How can a small protein grip a surface that mixes greasy and polar chemistry? This site on a Cse2-family CRISPR-associated protein from Tetrasphaera sets leucines and alanines among threonines, charged side chains and loops with exposed backbone. A binder has to cover the nonpolar patches without stranding polar groups away from water.

The target sequence is: MAETTTATVEQQVGELVTTRVLALQTAAKSDHPGLSSRARADLAQLRQLNPGDSTTDVRSWQLTLSSVPPELQGRGDTPGVAERAIHSALVLYATHAQSAKGAVHVSGVRLGRAVRDFADRQKPEDPTEAAIVARFHSCAQAATYGQLIRHLRGLVTLLRSEQIPLDYGLLAQDLYRAQQTDGLRSVRLRWGRSFHSIKQTETPESENTDVR

The starting design, a helical minibinder of 73 residues, is: NEIKELIKEVRELIDTTVESIYKMEEIQKRMKELGAPKAAQDKAYEIYLKLFKILIKLQNILQKLKEELEKQQ

Predicted complex (target, then binder):
Amino acid sequence: MAETTTATVEQQVGELVTTRVLALQTAAKSDHPGLSSRARADLAQLRQLNPGDSTTDVRSWQLTLSSVPPELQGRGDTPGVAERAIHSALVLYATHAQSAKGAVHVSGVRLGRAVRDFADRQKPEDPTEAAIVARFHSCAQAATYGQLIRHLRGLVTLLRSEQIPLDYGLLAQDLYRAQQTDGLRSVRLRWGRSFHSIKQTETPESENTDVR
Amino acid sequence: NEIKELIKEVRELIDTTVESIYKMEEIQKRMKELGAPKAAQDKAYEIYLKLFKILIKLQNILQKLKEELEKQQ
Repeated sequence: MAETTTATVEQQVGELVTTRVLALQTAAKSDHPGLSSRARADLAQLRQLNPGDSTTDVRSWQLTLSSVPPELQGRGDTPGVAERAIHSALVLYATHAQSAKGAVHVSGVRLGRAVRDFADRQKPEDPTEAAIVARFHSCAQAATYGQLIRHLRGLVTLLRSEQIPLDYGLLAQDLYRAQQTDGLRSVRLRWGRSFHSIKQTETPESENTDVR
Repeated sequence: NEIKELIKEVRELIDTTVESIYKMEEIQKRMKELGAPKAAQDKAYEIYLKLFKILIKLQNILQKLKEELEKQQ
């Protein structure tokens, strides 16, 4: 229990997801055929899971939650808040990674930033720009975790179509927080700020990207 | 080309690190199934996170080598 006494549960969730997605991403690109074949098979199985529900498929526990340490586990037959966030993030990552040509997880790319990057790539009057912005607003207005995950799945599919990456560790932290009392409101604010992110709220020199 | 060879060697090290991460995932799963002491499970998780930190550092080295190769081309 007294592991890293400064790491919160939210931070531990983010670190675990980052570890898992970097391992999958790196292995899938490996020149070692055993590693790349295993990673691609794992990603294919992850894509078949329901990102909002980890309780109905035995493979969910084996693929997403089997390495979760005791302090992040829920009790009984119901997954805990941390476990649900980990599961959702890994399944969404696998959905995003389908047929990807470049990196899908990139440190520091918050959801709002990713949506803005997508929108900036579209031609004026392209209905695809309106579609991603509408989907992003639906995420911000979601009333339940399940609604949020359904909208995120659609949003991730759009990001995939333009090869726009996302920080899945930060997303997992947001998903953990979204499940807490008033946490979804806090997450909406964070996402709105990064979508509307204007030069006065983020200084470029603070964007050291080697490690998050 | 020396930089291309270094890139290849770093990629091999990354592959080894990813393989170790997969092995630690299996070890953690097995420890949970066998009801291993909490202290042992906590140590396994600590090592798992340390492997991740190594992976990040290796990826940073790889990126710097790729940038150096780009300058030479």

All structures and changes in binding described here come from computer prediction, with no laboratory measurement. Each variant is built on and compared with the parent, the best design up to that point, and every replacement is in the binder.

What follows from changing tyrosine 22 to tryptophan and glutamate 25 to methionine? The modelled interface improves greatly, and this variant becomes the parent. Trp22 keeps the tyrosine's contacts with the target's Ala27, Leu35 and Arg38 and also reaches Ala39, so the larger ring plausibly covers this patch more fully. Met25 rests against the target's Arg20, where glutamate formed a salt bridge. Elsewhere, binder Lys38 pairs with target Glu71, and binder Tyr48 hydrogen-bonds to target Thr19. Neither replacement can be credited alone.

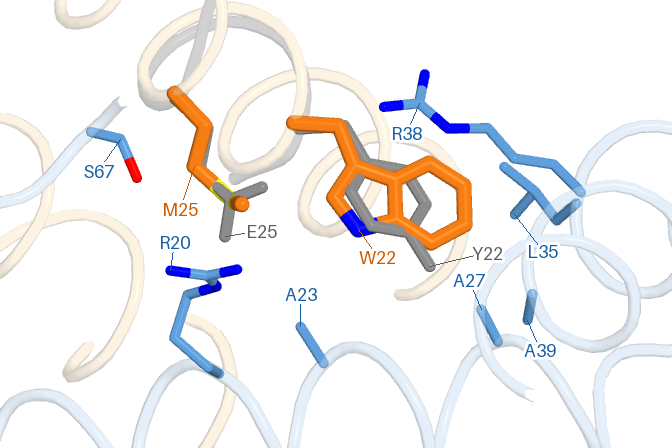
Tyrosine 22 to tryptophan and glutamate 25 to methionine near target Arg20, Ala27, Leu35 and Ala39, with old side chains gray, new ones orange and target residues blue. In every panel, a dashed line is a polar contact in that particular model; the text counts only contacts that most of the models share.

How does the design take isoleucine 21 to phenylalanine with glutamine 59 to methionine? It is predicted to bind far worse, with no reliable placement on the target, so the parent stays. Ile21 only grazes the target's Ala23, while Gln59 hydrogen-bonds to its Thr26 and touches Val211. Methionine cannot stand in for that polar amide, though crowding by the new ring is also possible.

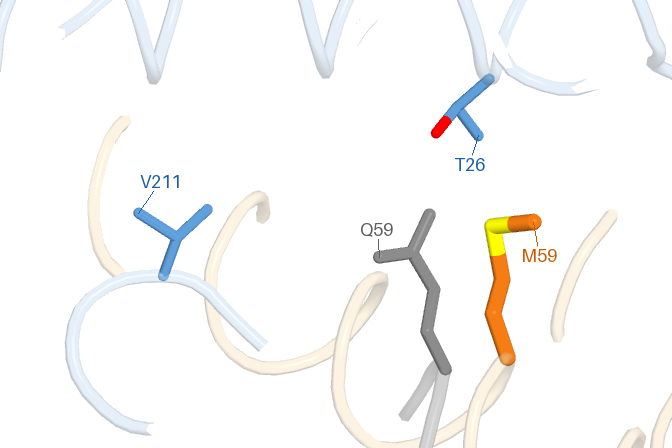
Glutamine 59 to methionine, with target Thr26 and Val211.

What about glutamate 19 to leucine and phenylalanine 52 to arginine? The modelled interface deteriorates sharply, and the variant is dropped. In the parent, Glu19 lies against the target's Leu35, and Phe52 against its Thr19 and Leu22. A charge may be poorly accommodated on that largely nonpolar surface, but the model finds no trustworthy arrangement to inspect.

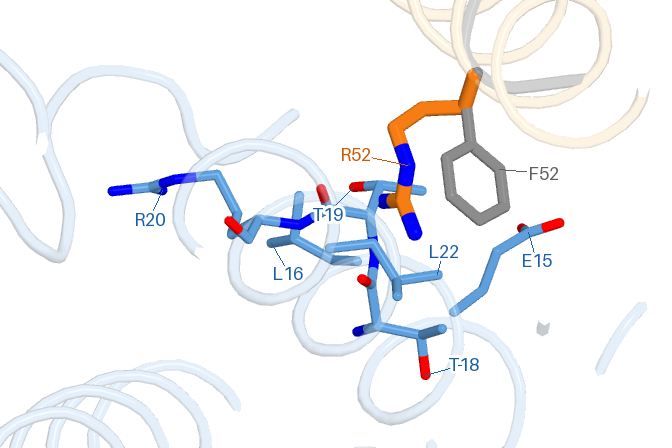
Phenylalanine 52 to arginine near target Thr19 and Leu22, with the variant laid onto the parent's pose.

What happens with lysine 29 to arginine, phenylalanine 52 to leucine, lysine 53 to arginine and glutamine 63 to methionine? Predicted binding is much worse, and the parent stands. In it, Lys29 touches the target's Ser66, Phe52 its Thr19 and Leu22, and Gln63 its Val211, while Lys53 has no lasting partner. The variant does not dock convincingly, and the old contacts single out no cause.

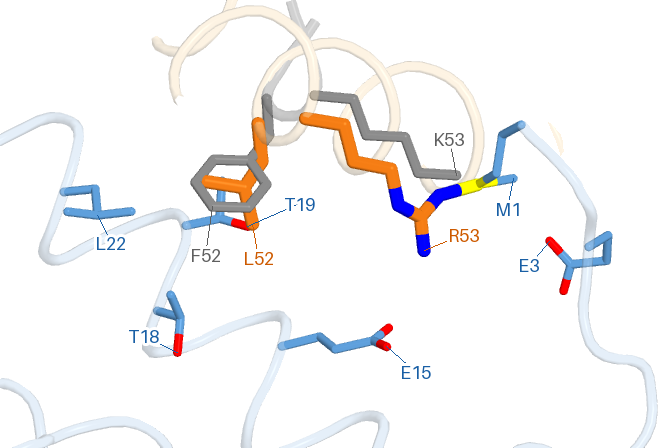
Phenylalanine 52 to leucine and lysine 53 to arginine, near target Glu15, Thr18, Thr19 and Leu22.

What does valine 18 to isoleucine do? This variant is predicted to bind better and takes over as parent. Val18 touches the target's Thr26, whereas Ile18 spans Thr26 and Ala27. The extra carbon probably fills a small gap while preserving the branched, nonpolar character, and here the gain belongs to a single replacement.

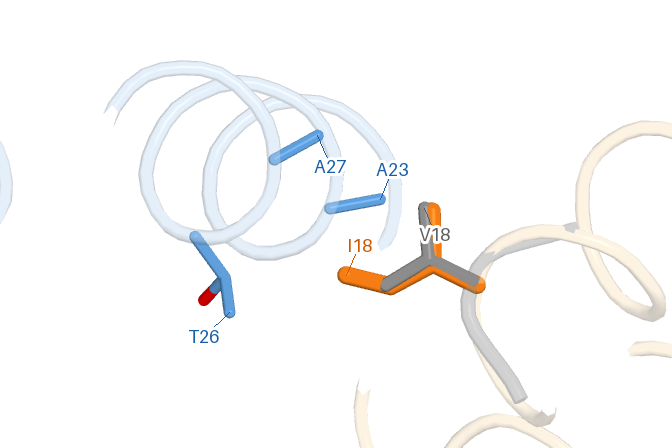
Valine 18 to isoleucine, with target Ala23, Thr26 and Ala27.

How do glutamine 41 to tyrosine and leucine 49 to valine fare? The modelled interface deteriorates badly, so neither is kept. Gln41 rests on the target's Pro70, while Tyr41 lies along Val68 to Pro70 and hydrogen-bonds to the backbone of Ser67 and Val68. However, the shorter Val49 loses target Glu15, binder Tyr45 leaves target Leu16, and binder Tyr48 loses its hydrogen bond to target Thr19. Gains on the loop seem to be outweighed by losses along the target's helix.

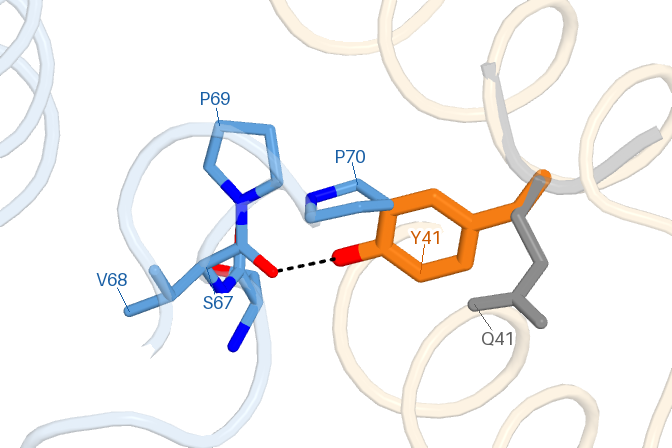
Glutamine 41 to tyrosine, with target Ser67, Val68, Pro69 and Pro70.

What comes of glutamate 9 to leucine, lysine 38 to arginine, tyrosine 48 to phenylalanine and isoleucine 56 to methionine? The modelled interface improves, and all four pass into the new parent. Position 9 has no regular target contact either way, and Arg38 rests on the target's Pro70 as lysine did. Phe48 stays against target Thr19 but gives up the hydrogen bond. Flexible Met56 settles onto target Leu22, which isoleucine only brushed. Binder Lys32 also gains hydrogen bonds to the backbone of target Leu65 and Ser66, while binder Leu49 slips from target Glu15. Closer nonpolar packing may help, but the credit cannot be divided.

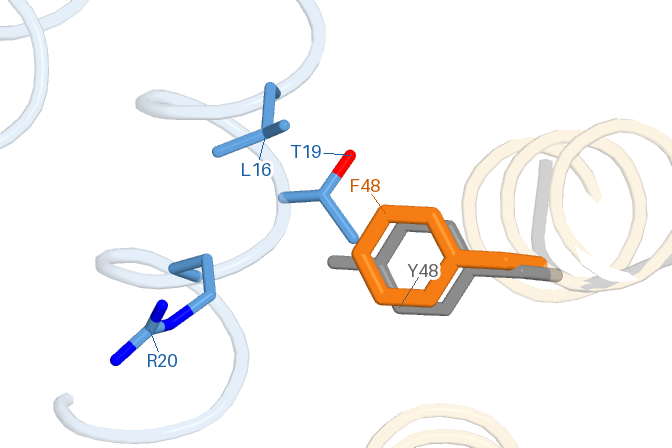
Tyrosine 48 to phenylalanine, with target Leu16, Thr19 and Arg20.

Where do tyrosine 45 to arginine and leucine 49 to isoleucine lead? The variant is predicted to bind much worse and is set aside, lacking any dependable binding position. The parent's Tyr45 lies against the target's Leu16 and Pro69, while Leu49 hardly reaches Glu15 and Thr19. Swapping a flat ring for a charged chain between nonpolar partners is the likelier problem, though it is not tested alone.

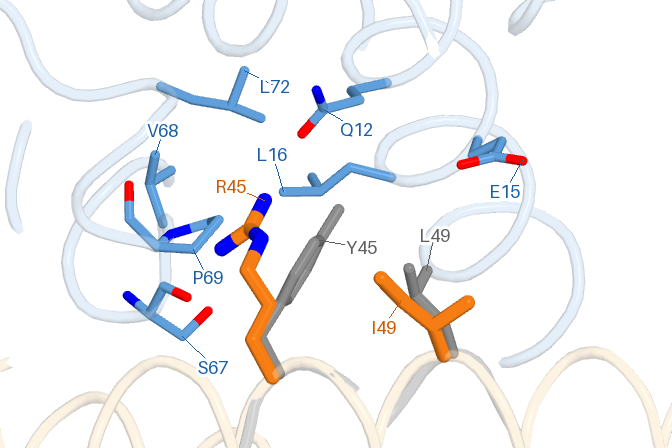
Tyrosine 45 to arginine and leucine 49 to isoleucine near target Glu15, Leu16 and Pro69, with the variant laid onto the parent's pose.

And lysine 32 to arginine? Predicted binding is essentially unchanged, and lysine stays. Lys32 hydrogen-bonds to the backbone of the target's Leu65 and Ser66. Arginine keeps the Leu65 bond, touches target Gln73 and forms a salt bridge with target Glu83. The exchange appears even, suggesting that either positive hydrogen-bond donor suits this loop.

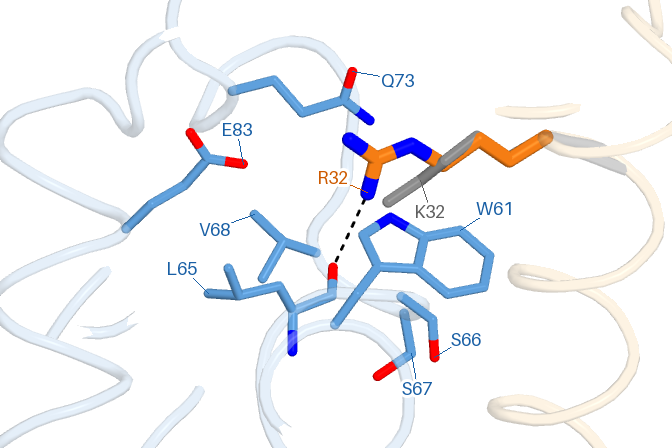
Lysine 32 to arginine, with target Leu65, Ser66, Gln73 and Glu83.

What is the effect of glutamate 19 to tyrosine, tyrosine 45 to phenylalanine, glutamate 46 to aspartate and phenylalanine 52 to valine? The modelled interface deteriorates severely, leaving the parent in place. There, Glu19 meets the target's Leu35, Tyr45 its Leu16 and Pro69, and Phe52 its Thr18 and Thr19, while Glu46 has no consistent contact. No credible complex emerges, and these contacts do not reveal which replacement is responsible.

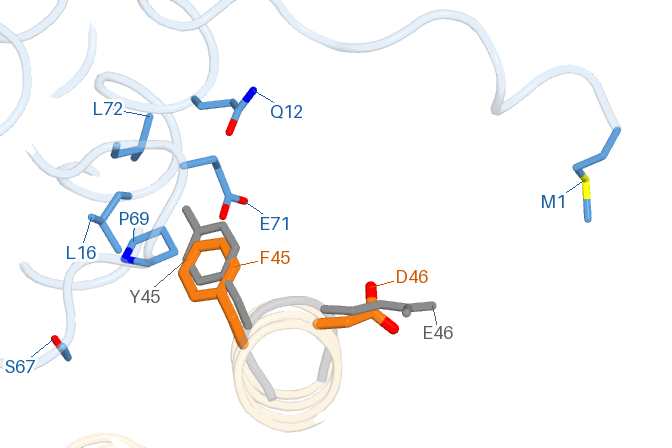
Tyrosine 45 to phenylalanine and glutamate 46 to aspartate, near target Gln12, Leu16, Pro69 and Glu71.

How does tryptophan 22 to leucine with arginine 38 to lysine turn out? Binding is predicted to be far worse, the docking becomes uncertain, and the variant is discarded. Trp22 covers the target's Ala27, Leu35, Arg38 and Ala39, and the binder's Arg38 touches target Pro70. Earlier parents dock with Lys38, so suspicion falls mainly on leucine being too small to replace the ring.

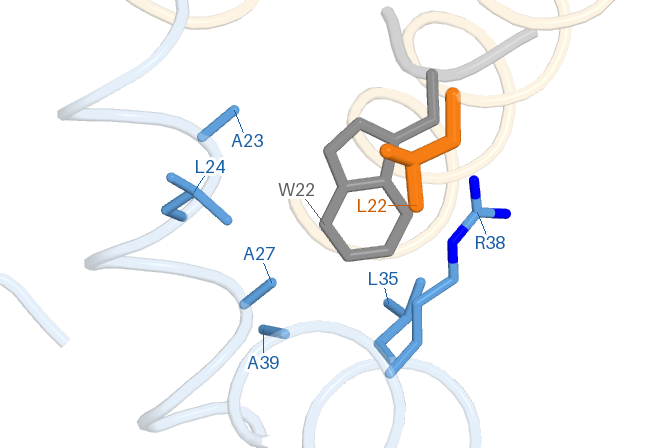
Tryptophan 22 to leucine, with target Ala27, Leu35, Arg38 and Ala39.

What if arginine 38 to lysine comes with leucine 55 to isoleucine? The modelled interface deteriorates markedly, and the parent is retained. Lys38 loses the arginine's hold on target Pro70, Ile55 loses the leucine's hold on target Leu22, and binder Gln28 no longer hydrogen-bonds to the backbone of target Ser67. Isoleucine matches leucine in size but branches nearer the backbone, which may spoil the fit.

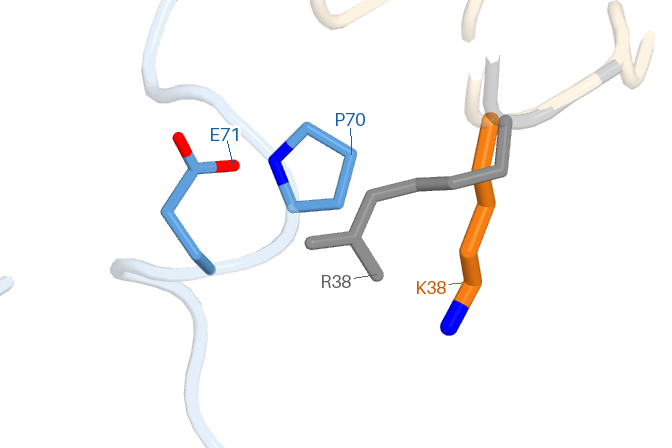
Arginine 38 to lysine, with target Pro70 and Glu71.

What do methionine 25 to tryptophan, phenylalanine 52 to tryptophan, leucine 55 to asparagine and methionine 56 to glutamate do together? The variant is predicted to bind far worse, finds no well-defined position and goes no further. In the parent, Met25 touches the target's Arg20 and Ser67, Phe52 its Thr18 and Thr19, and Leu55 and Met56 both its Leu22. Surrounding that leucine with polar groups is probably costly, and the bulky rings may add crowding.

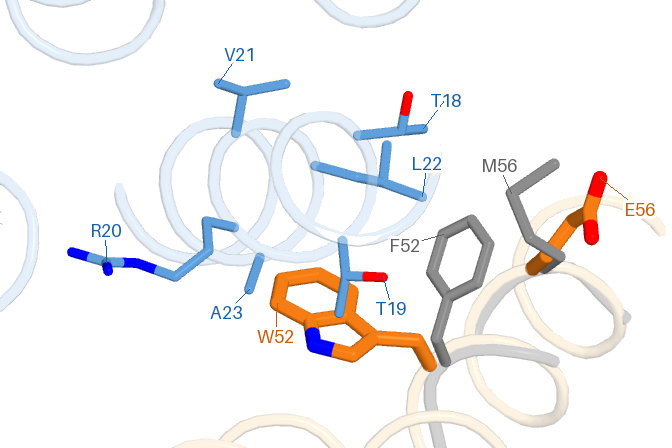
Phenylalanine 52 to tryptophan and methionine 56 to glutamate near target Thr18, Thr19 and Leu22, with the variant laid onto the parent's pose.

How about methionine 25 to glutamate and phenylalanine 48 to tyrosine, both returns to the starting residues? The modelled interface is about as good as before, and the parent continues. Glu25 trades packing against the target's Arg20 for a salt bridge and still touches Ser67. Tyr48 contacts target Leu16 as well as Thr19, while binder Tyr45 leaves Leu16 and binder Gln28 loses its backbone bond to Ser67. Unless the effects cancel, both positions accept either residue, which hints that Trp22 supplies much of the first variant's gain.

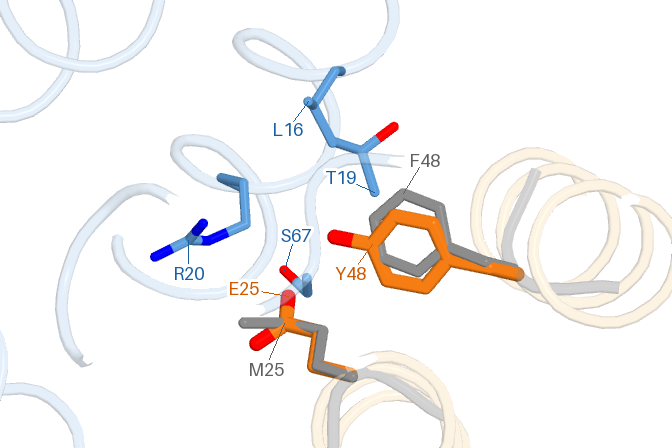
Methionine 25 to glutamate and phenylalanine 48 to tyrosine, with target Leu16, Thr19, Arg20 and Ser67.

What results from isoleucine 14 to arginine and leucine 55 to isoleucine? Predicted binding is much worse, with no clear docked arrangement, so neither is adopted. The parent's Ile14 only skims the target's Thr26, while Leu55 sits against its Leu22. Ile55 again accompanies a large loss, though Arg14 could also disturb the binder's own packing.

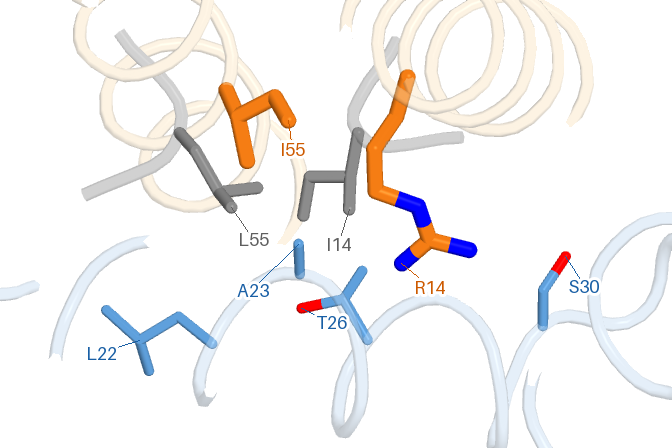
Isoleucine 14 to arginine and leucine 55 to isoleucine, with target Leu22, Ala23, Thr26 and Ser30.

What happens with leucine 49 to isoleucine and phenylalanine 52 to glycine? The variant is predicted to bind better, and both replacements are kept. Ile49 rests on the target's Glu15, which leucine scarcely reached. Gly52 gives up the ring's packing on target Thr18 and Thr19 and only grazes Thr19 and Leu22. Meanwhile, binder Ile21 meets target Ala23, binder Tyr45 hydrogen-bonds to the backbone of target Gln12, and binder Lys53 forms a salt bridge with target Glu15. Removing the ring may let the helices seat more closely, although glycine usually destabilizes a helix and is not tested alone.

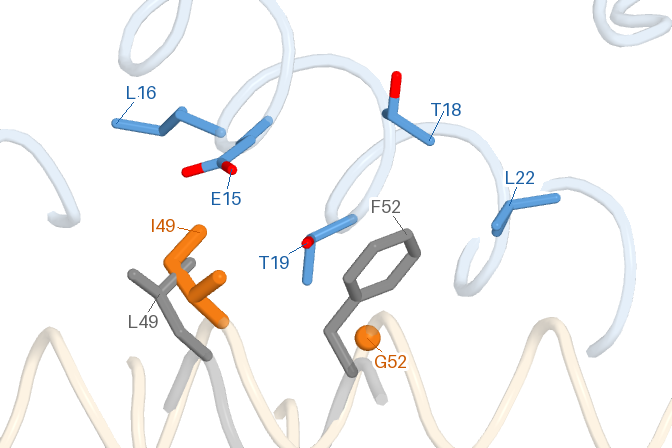
Leucine 49 to isoleucine and phenylalanine 52 to glycine, with target Glu15, Thr18, Thr19 and Leu22.

This last variant is the best overall, with a confidently modelled interface, and is predicted to bind far better than the start. Its sequence is: NEIKELIKLVRELIDTTIESIWKMMEIQKRMKELGAPRAAQDKAYEIFIKLGKILMKLQNILQKLKEELEKQQ

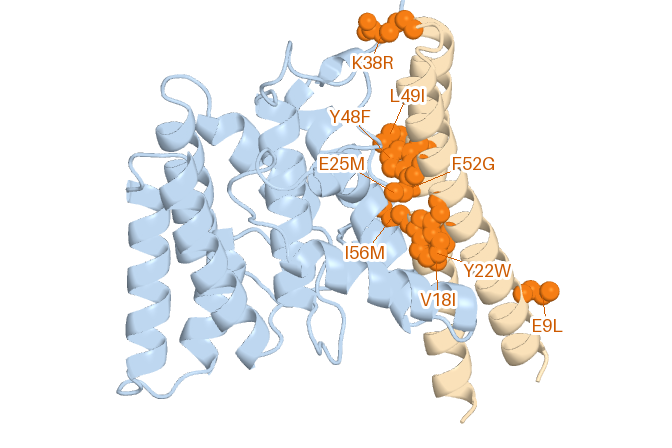
The whole final complex, with the target pale blue, the binder pale orange and side chains that differ from the start as orange spheres.

For this target, the predictions favor well-fitted nonpolar packing bordered by polar contacts. On the binder's first helix, that means tryptophan at 22 over target Ala27, Leu35, Arg38 and Ala39, isoleucine at 18 against target Thr26 and Ala27, and lysine or arginine at 32 for the loop backbone around target Leu65. On the second helix, they favor Tyr45 against target Leu16 and Pro69, Leu55 and Met56 on target Leu22, and Gln59 bonded to target Thr26. Binder Arg38 and Lys53 supply positive partners for target Glu71 and Glu15, and Ile49 paired with Gly52 suits the neighboring target helix. Position 25 appears to accept methionine or glutamate, and 48 phenylalanine or tyrosine.

The predictions argue against leucine at binder position 22, arginine at 45, isoleucine at 55, and polar or charged groups facing target Leu22. Each warning comes from combined replacements, so it is less certain than a single test would be.